Student: The target is a DUF2325 domain-containing protein, with this sequence: MARKGKKDFGRDNREAQTPAQVSARSSLDGRSFLYVGGRDCQVAHLRQIASNFGAELIHHDGGLREAVSRIDTVLPSVDCVFCPIDCISHDACLRVKTGCKKFGKTFIPLRNGSKSSLERALQTMNERDNSR

The starting design is a 74-residue minibinder: GIKLRIIADSREASALARRIYREIERKADAYLAELSVRGGQYEIYLFNENGRQLFMANVDDEREALELFRWRYN

In silico complex, binder last:
Amino acid sequence: MARKGKKDFGRDNREAQTPAQVSARSSLDGRSFLYVGGRDCQVAHLRQIASNFGAELIHHDGGLREAVSRIDTVLPSVDCVFCPIDCISHDACLRVKTGCKKFGKTFIPLRNGSKSSLERALQTMNERDNSR
Amino acid sequence: GIKLRIIADSREASALARRIYREIERKADAYLAELSVRGGQYEIYLFNENGRQLFMANVDDEREALELFRWRYN
């Protein structure tokens, strides 16, 4: 099959591969998310869930061992921020709220740090974006 | 004020969405609020004037929807 692409590859951006087929199956492909808080034992599973949608998940532990100020340096480079509201320190919470306002980032609170909470949010985003 | 779009499957659902909107209007700095209350699900989307999404929540309880919103904006 011929590949062309301009503006790269034949459709609005798919071609890039793009792959068009991959793009068509997930509207979140290529996005980068920040997840602040939660439990360390879940991090690998959370990353896998995001990866199933083609997205990269950057984790910040909410101030347990990582400087809370690092949230500010990562925020400009991500598309969205997830926060499990039951697993985040006050300092991290404040940094996320302030940073999302400052940089215009989508803030997505989660009921808790479970895998299913993140998966539901990502599925909702994917379905909404695909229906547009 | 904040522009409002409601997606509701009943008059009761619409009233619930309007209750949530009143708090959003008082607290959030957004251009458009899209509120969906249907099938027992509560969705809140806030956007700026450029169409960028600022906030998203999807839960199955009004109290939780307000709690998540307040966590961000209070």

How does it sit on the target?

Tutor: The structures and binding outcomes here are all computed rather than measured. The binder's fourth strand pairs with a target strand, its Leu54 and Met56 making backbone hydrogen bonds to target Phe107. Its second helix lays Trp71 among largely nonpolar target side chains, and its glutamates form salt bridges with target Arg111 and Arg128.

Student: Binder Leu54 meets target Phe107 backbone to backbone. Does L54D give the target a stronger predicted partner than the starting design?

Tutor: No, a weaker one. Asp54 keeps the hydrogen bond, but binder Phe55 loses its packing against target Phe107. That loss may outweigh new contacts from binder Asn58 and Trp71 to target Arg120 and Pro109, respectively.

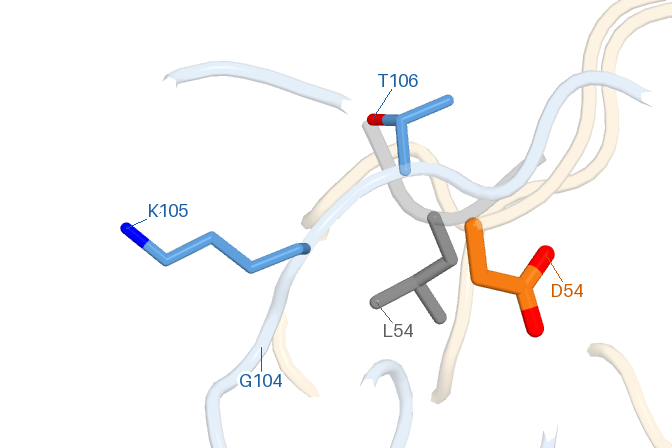
L54D near target Gly104, Lys105 and Thr106, with the old side chain gray, the new one orange and target residues blue. These views use one predicted model apiece and draw its polar contacts as dashes; only those that persist from model to model count as bonds in the text.

Student: Glu34, on the binder's second strand, forms a salt bridge with target Arg128. Which way does E34Q shift predicted affinity?

Tutor: Sharply downward, and no reliable bound arrangement emerges. Glutamine is similar in size but neutral, which suggests that the negative charge is what matters.

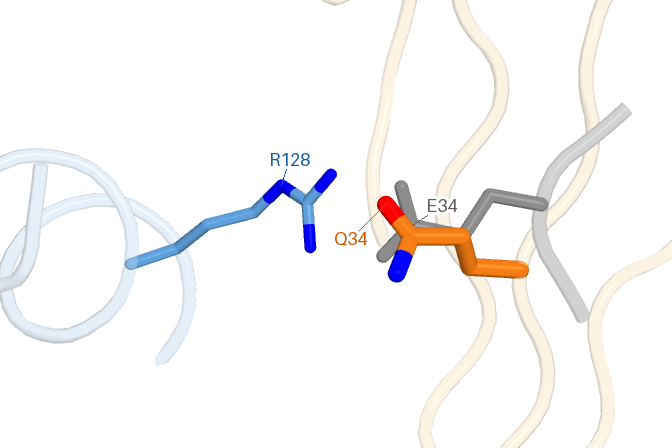
E34Q laid onto the earlier design's pose, beside target Arg128.

Student: Binder Trp71 lies against target Cys83, Ile85, Ile88, Cys93, Lys97 and Phe107, with a backbone hydrogen bond to that lysine. With W71L, would modelled binding get stronger?

Tutor: No, it would weaken greatly, and the binder's placement becomes uncertain. Leucine is hydrophobic too, but probably too small to cover this broad patch.

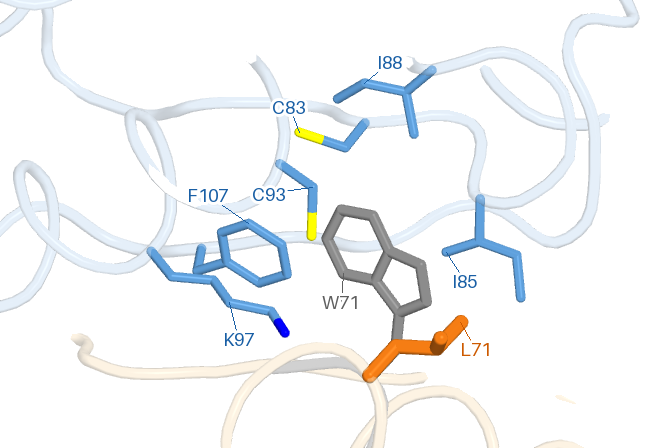
W71L laid onto the earlier pose, among target Cys83, Ile85, Ile88, Cys93, Lys97 and Phe107.

Student: Val59, on the binder's fourth strand, has no lasting contact with the target. Is the target predicted to be bound less tightly after V59A?

Tutor: No, far more tightly, and this becomes the best design so far. Ala59 only grazes target Arg120, but binder Ala57 now meets target Pro109, and binder Glu64 gains a salt bridge to target Arg120. The smaller side chain may let its surroundings settle closer to the target.

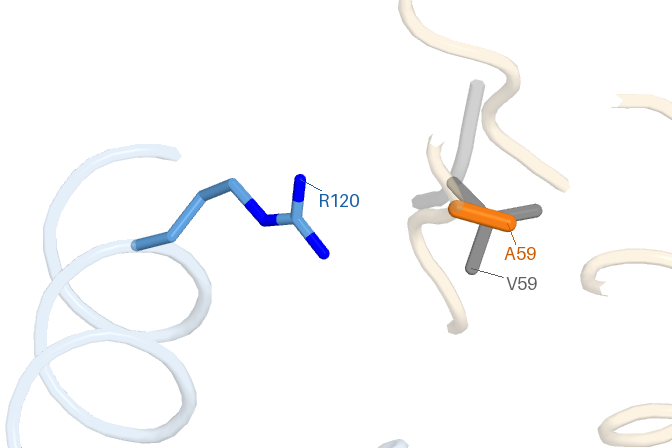
V59A beside target Arg120.

Student: In that design, binder Met56 pairs with target Phe107 and nestles against target Ile108, Ala121, Thr124 and Met125. Is M56R bad news for predicted binding?

Tutor: Yes, very bad news, with no trustworthy pose. The substitution likely forces a charge into a mostly nonpolar groove between the target's strand and helix.

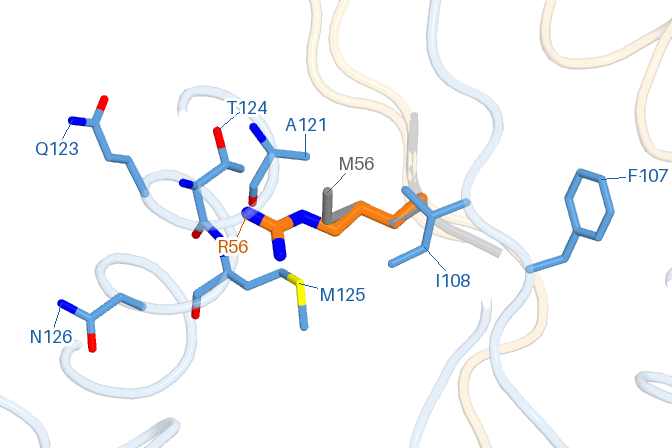
M56R laid onto the earlier pose, near target Phe107, Ile108, Ala121, Thr124 and Met125.

Student: Further along that strand, binder Asn58 hydrogen-bonds to target Thr124. Does N58V make a stronger predicted partner than the best design so far?

Tutor: Yes, a stronger one, so N58V is carried forward with V59A. Val58 rests against target Arg120 and Thr124 and makes a backbone hydrogen bond to the arginine. Binder Glu43 also reaches target Thr124, though binder Ala57 leaves target Pro109. Valine favors strands and probably suits the carbon-rich parts of those target side chains.

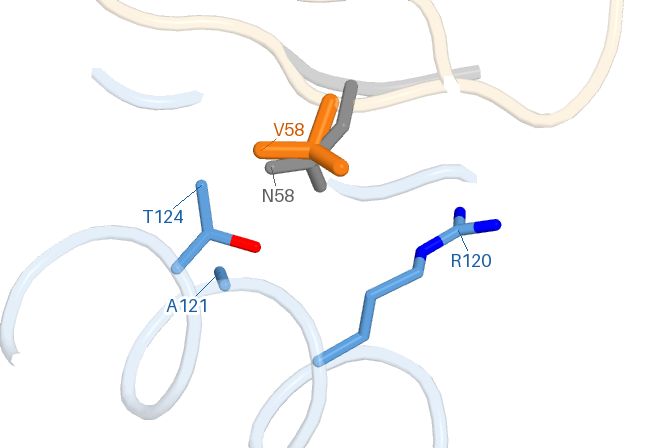
N58V with target Arg120, Ala121 and Thr124.

Student: Binder Trp71 now touches target Ile85, Ile88, Cys93 and Phe107, and keeps its bond to target Lys97. Which way does W71F move predicted affinity?

Tutor: Neither way, so tryptophan stays. Phe71 retains all those contacts except Ile88. Set beside the leucine variant, this suggests that a broad aromatic ring is the useful feature.

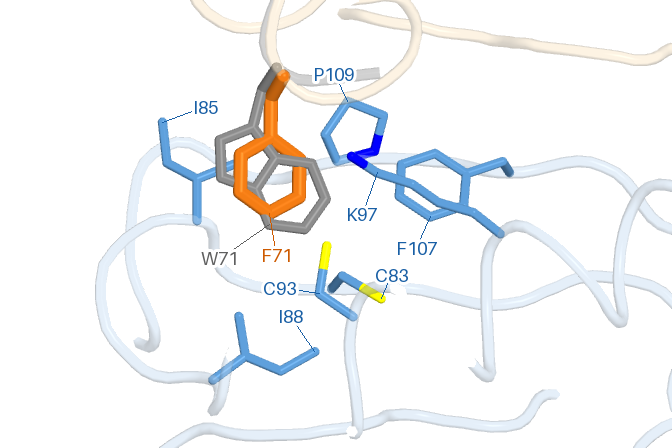
W71F among target Ile85, Ile88, Cys93, Lys97 and Phe107.

Student: Tyr45, on the binder's third strand, leans on target Arg128. If the binder carried Y45E, would computed binding strengthen?

Tutor: No, it would stay about the same. Binder Glu45 and Glu43 both form salt bridges with that arginine, but binder Arg38 now sits near it too, and binder Met56 loses target Thr124. The gains and costs may cancel.

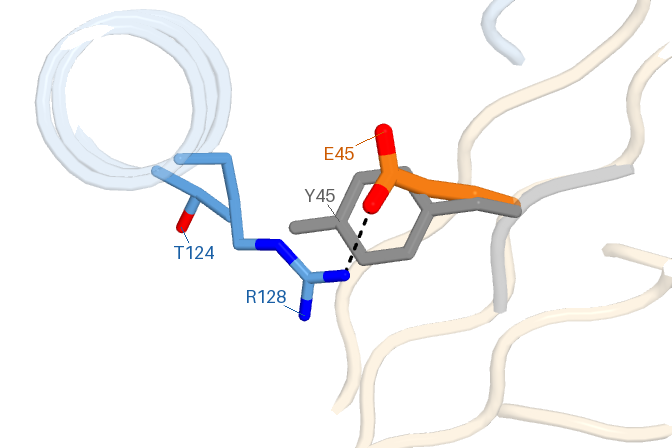
Y45E with target Thr124 and Arg128.

Student: Glu67, on the binder's second helix, rests on target Ile85. Is the target expected to be held less tightly after E67N?

Tutor: No, about equally tightly. Asn67 only brushes the isoleucine, while binder Asp60 gains a salt bridge to target Arg111. The old contact seems either minor or compensated.

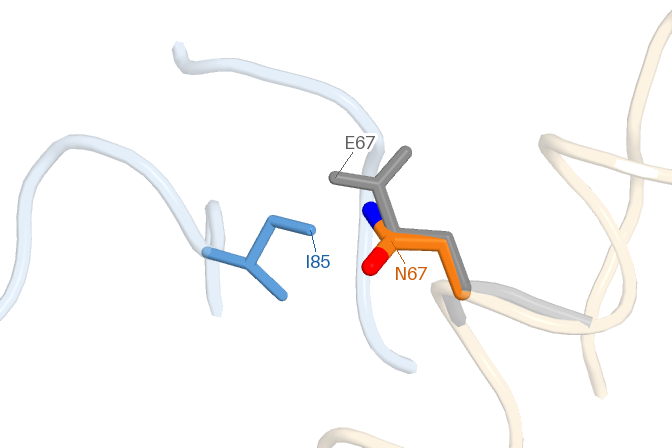
E67N beside target Ile85.

Student: Phe55, on the binder's fourth strand, covers target Phe107 and Pro109. Is F55V bad news for modelled binding?

Tutor: Yes, the predicted loss is large. Val55 makes only glancing contact with target Thr106, Phe107 and Pro109. It appears too short to replace the ring's packing.

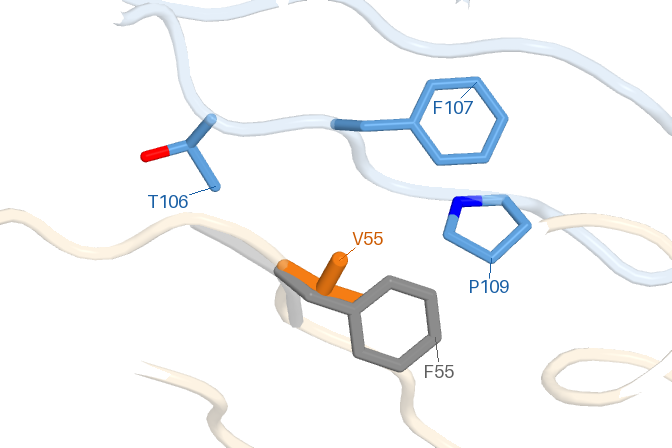
F55V with target Thr106, Phe107 and Pro109.

Student: Asp60, in a binder loop, forms a salt bridge with target Arg120. Does D60V give the target a stronger predicted partner?

Tutor: No, a far weaker one that cannot be placed with confidence. Valine cannot pair with the arginine's charge, and it may also suit the loop's shape less well.

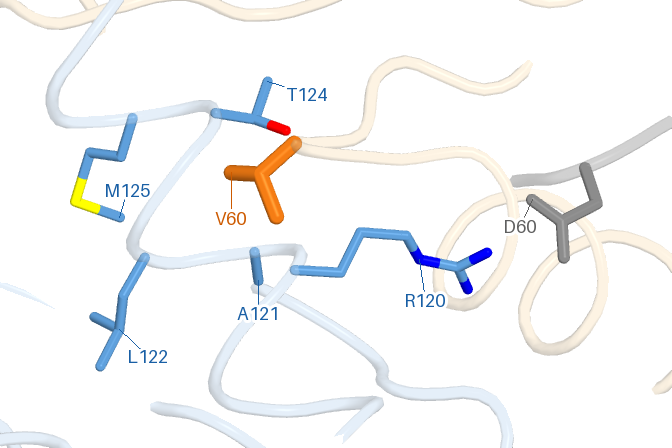
D60V laid onto the earlier pose, near target Arg120, Ala121 and Thr124.

Student: Binder Val58 sits against target Arg120 and Thr124, with a backbone hydrogen bond to the former. In which direction does V58D shift expected affinity?

Tutor: Downward. Asp58 still touches both, with a salt bridge to the arginine and a hydrogen bond to the threonine. Binder Ala59 takes over the backbone bond, and binder Arg52 loses its hydrogen bond to target Gly104. Since valine also outranks asparagine, stripping water from a polar group here may cost more than its bonds repay.

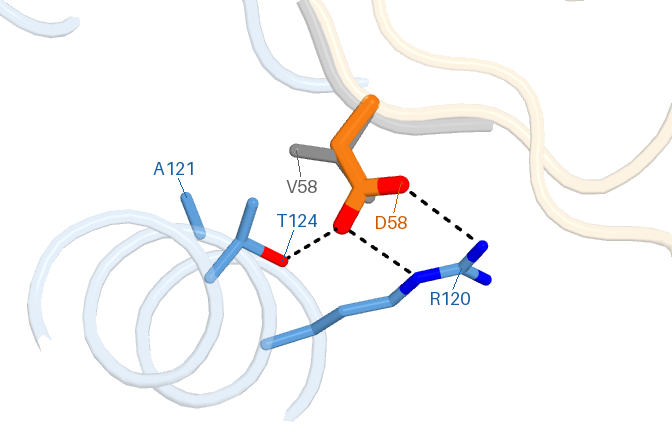
V58D with target Arg120, Ala121 and Thr124.

Student: Binder Phe55 has its ring against target Phe107 and Pro109. Would F55M strengthen predicted binding?

Tutor: No, it would weaken it. Met55 keeps only the proline contact. Binder Arg72 also leaves target Lys97, which gains a backbone hydrogen bond with binder Asn74. The drop is milder than with valine, perhaps because methionine fills more of the ring's space.

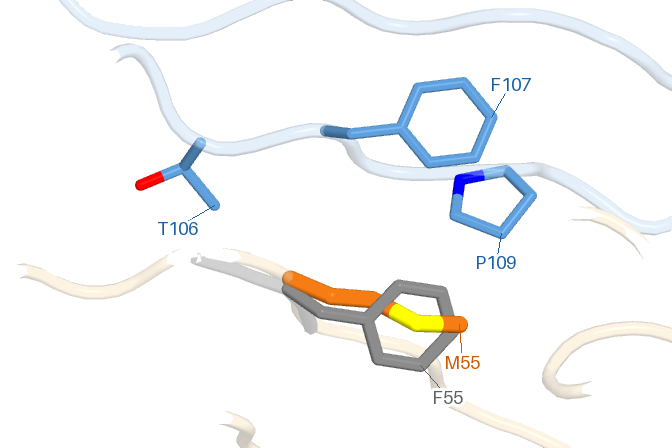
F55M with target Thr106, Phe107 and Pro109.

Student: Gln41, on the binder's third strand, hydrogen-bonds to target Thr124. Is the modelled hold on the target looser after Q41R?

Tutor: No, it is about equally tight. Arg41 scarcely reaches the threonine, and binder Glu64 loses its salt bridge to target Arg111. Neither interaction appears essential.

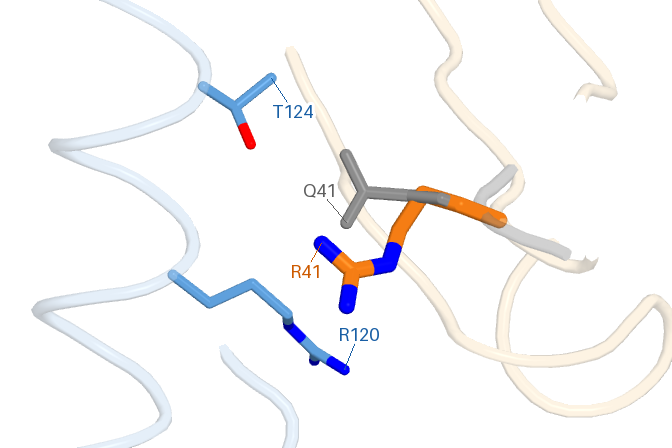
Q41R with target Arg120 and Thr124.

Student: Glu64, on the binder's second helix, lies against target Arg111 and forms salt bridges with it and target Arg120. Is E64R bad news for predicted binding?

Tutor: Yes, very bad, and no dependable complex emerges. Reversing the charge likely turns attraction to both arginines into repulsion.

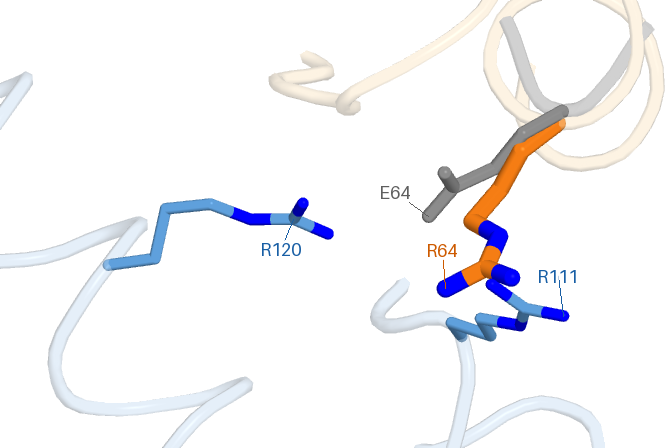
E64R laid onto the earlier pose, with target Arg111 and Arg120.

Student: Binder Leu54 still pairs with the backbone of target Phe107. With N58V/V59A in place, does L54D make a stronger predicted partner?

Tutor: No, an equivalent one. The backbone bond survives, though binder Arg52 loses target Gly104 and binder Trp71 loses target Ile88. The same substitution lowers predicted affinity in the starting design. Here binder Phe55 keeps its packing, which may account for the difference.

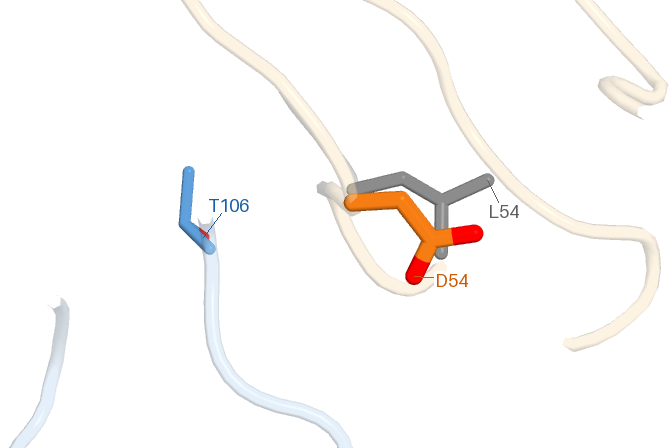
L54D beside target Thr106.

Student: Arg52, in a binder loop, touches target Gly104 and hydrogen-bonds to its backbone. Which way does R52V shift computed affinity?

Tutor: Neither way, to any clear degree. Val52 keeps the contact without the hydrogen bond, so that bond probably contributes little.

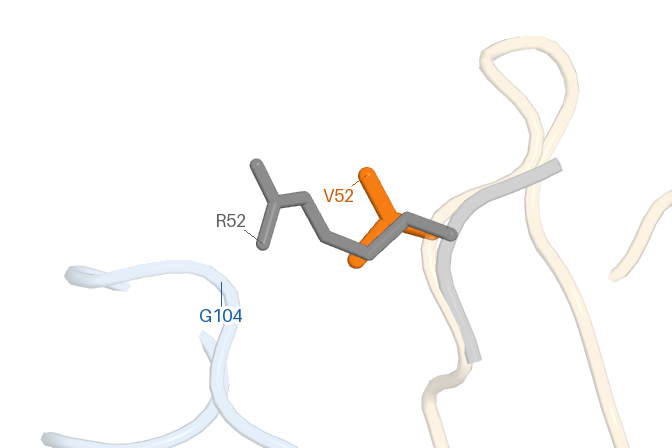
R52V beside target Gly104.

Student: Phe47, on the binder's third strand, just skims target Arg128. With F47Y, would predicted binding get stronger?

Tutor: No, it would stay about the same. Tyr47 hydrogen-bonds to the arginine, while binder Glu64 loses its salt bridge to target Arg111. The new bond may do little more than replace one to water.

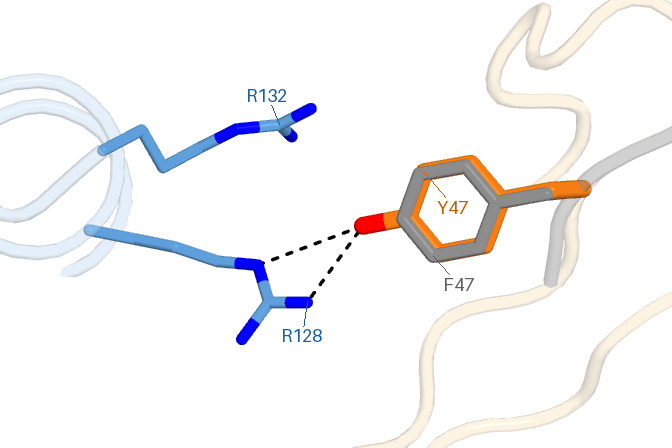
F47Y with target Arg128 and Arg132.

Student: Which design ranks best overall?

Tutor: The N58V/V59A variant, which has a confidently modelled interface and is predicted to bind far better than the start. Its sequence is: GIKLRIIADSREASALARRIYREIERKADAYLAELSVRGGQYEIYLFNENGRQLFMAVADDEREALELFRWRYN

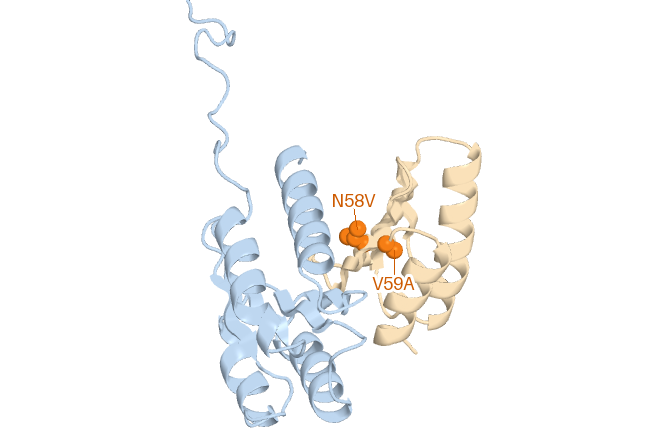
The whole final complex, with the target pale blue, the binder pale orange and the N58V/V59A side chains as orange spheres.

Student: So what does this target want from a binder?

Tutor: The predictions favor a binder strand paired with target Phe107 and lined with well-fitted nonpolar side chains. That means an aromatic ring at binder position 55, methionine at 56, valine rather than asparagine or aspartate at 58, and a small alanine at 59. On the binder's helix, position 71 does best with an aromatic residue, either tryptophan or phenylalanine.

Around that core, they favor acidic side chains at binder positions 34, 60 and 64, facing target Arg128, Arg120 and Arg111. Binder positions 41, 45, 47, 52 and 67 tolerate the substitutions tried, while aspartate at 54 depends on the rest of the design.

They argue against replacing the rings at binder positions 55 and 71 with nonaromatic side chains, putting charge at 56 or 58, and removing or reversing the key negative charges. An extra salt bridge or hydrogen bond is not enough by itself to raise predicted affinity.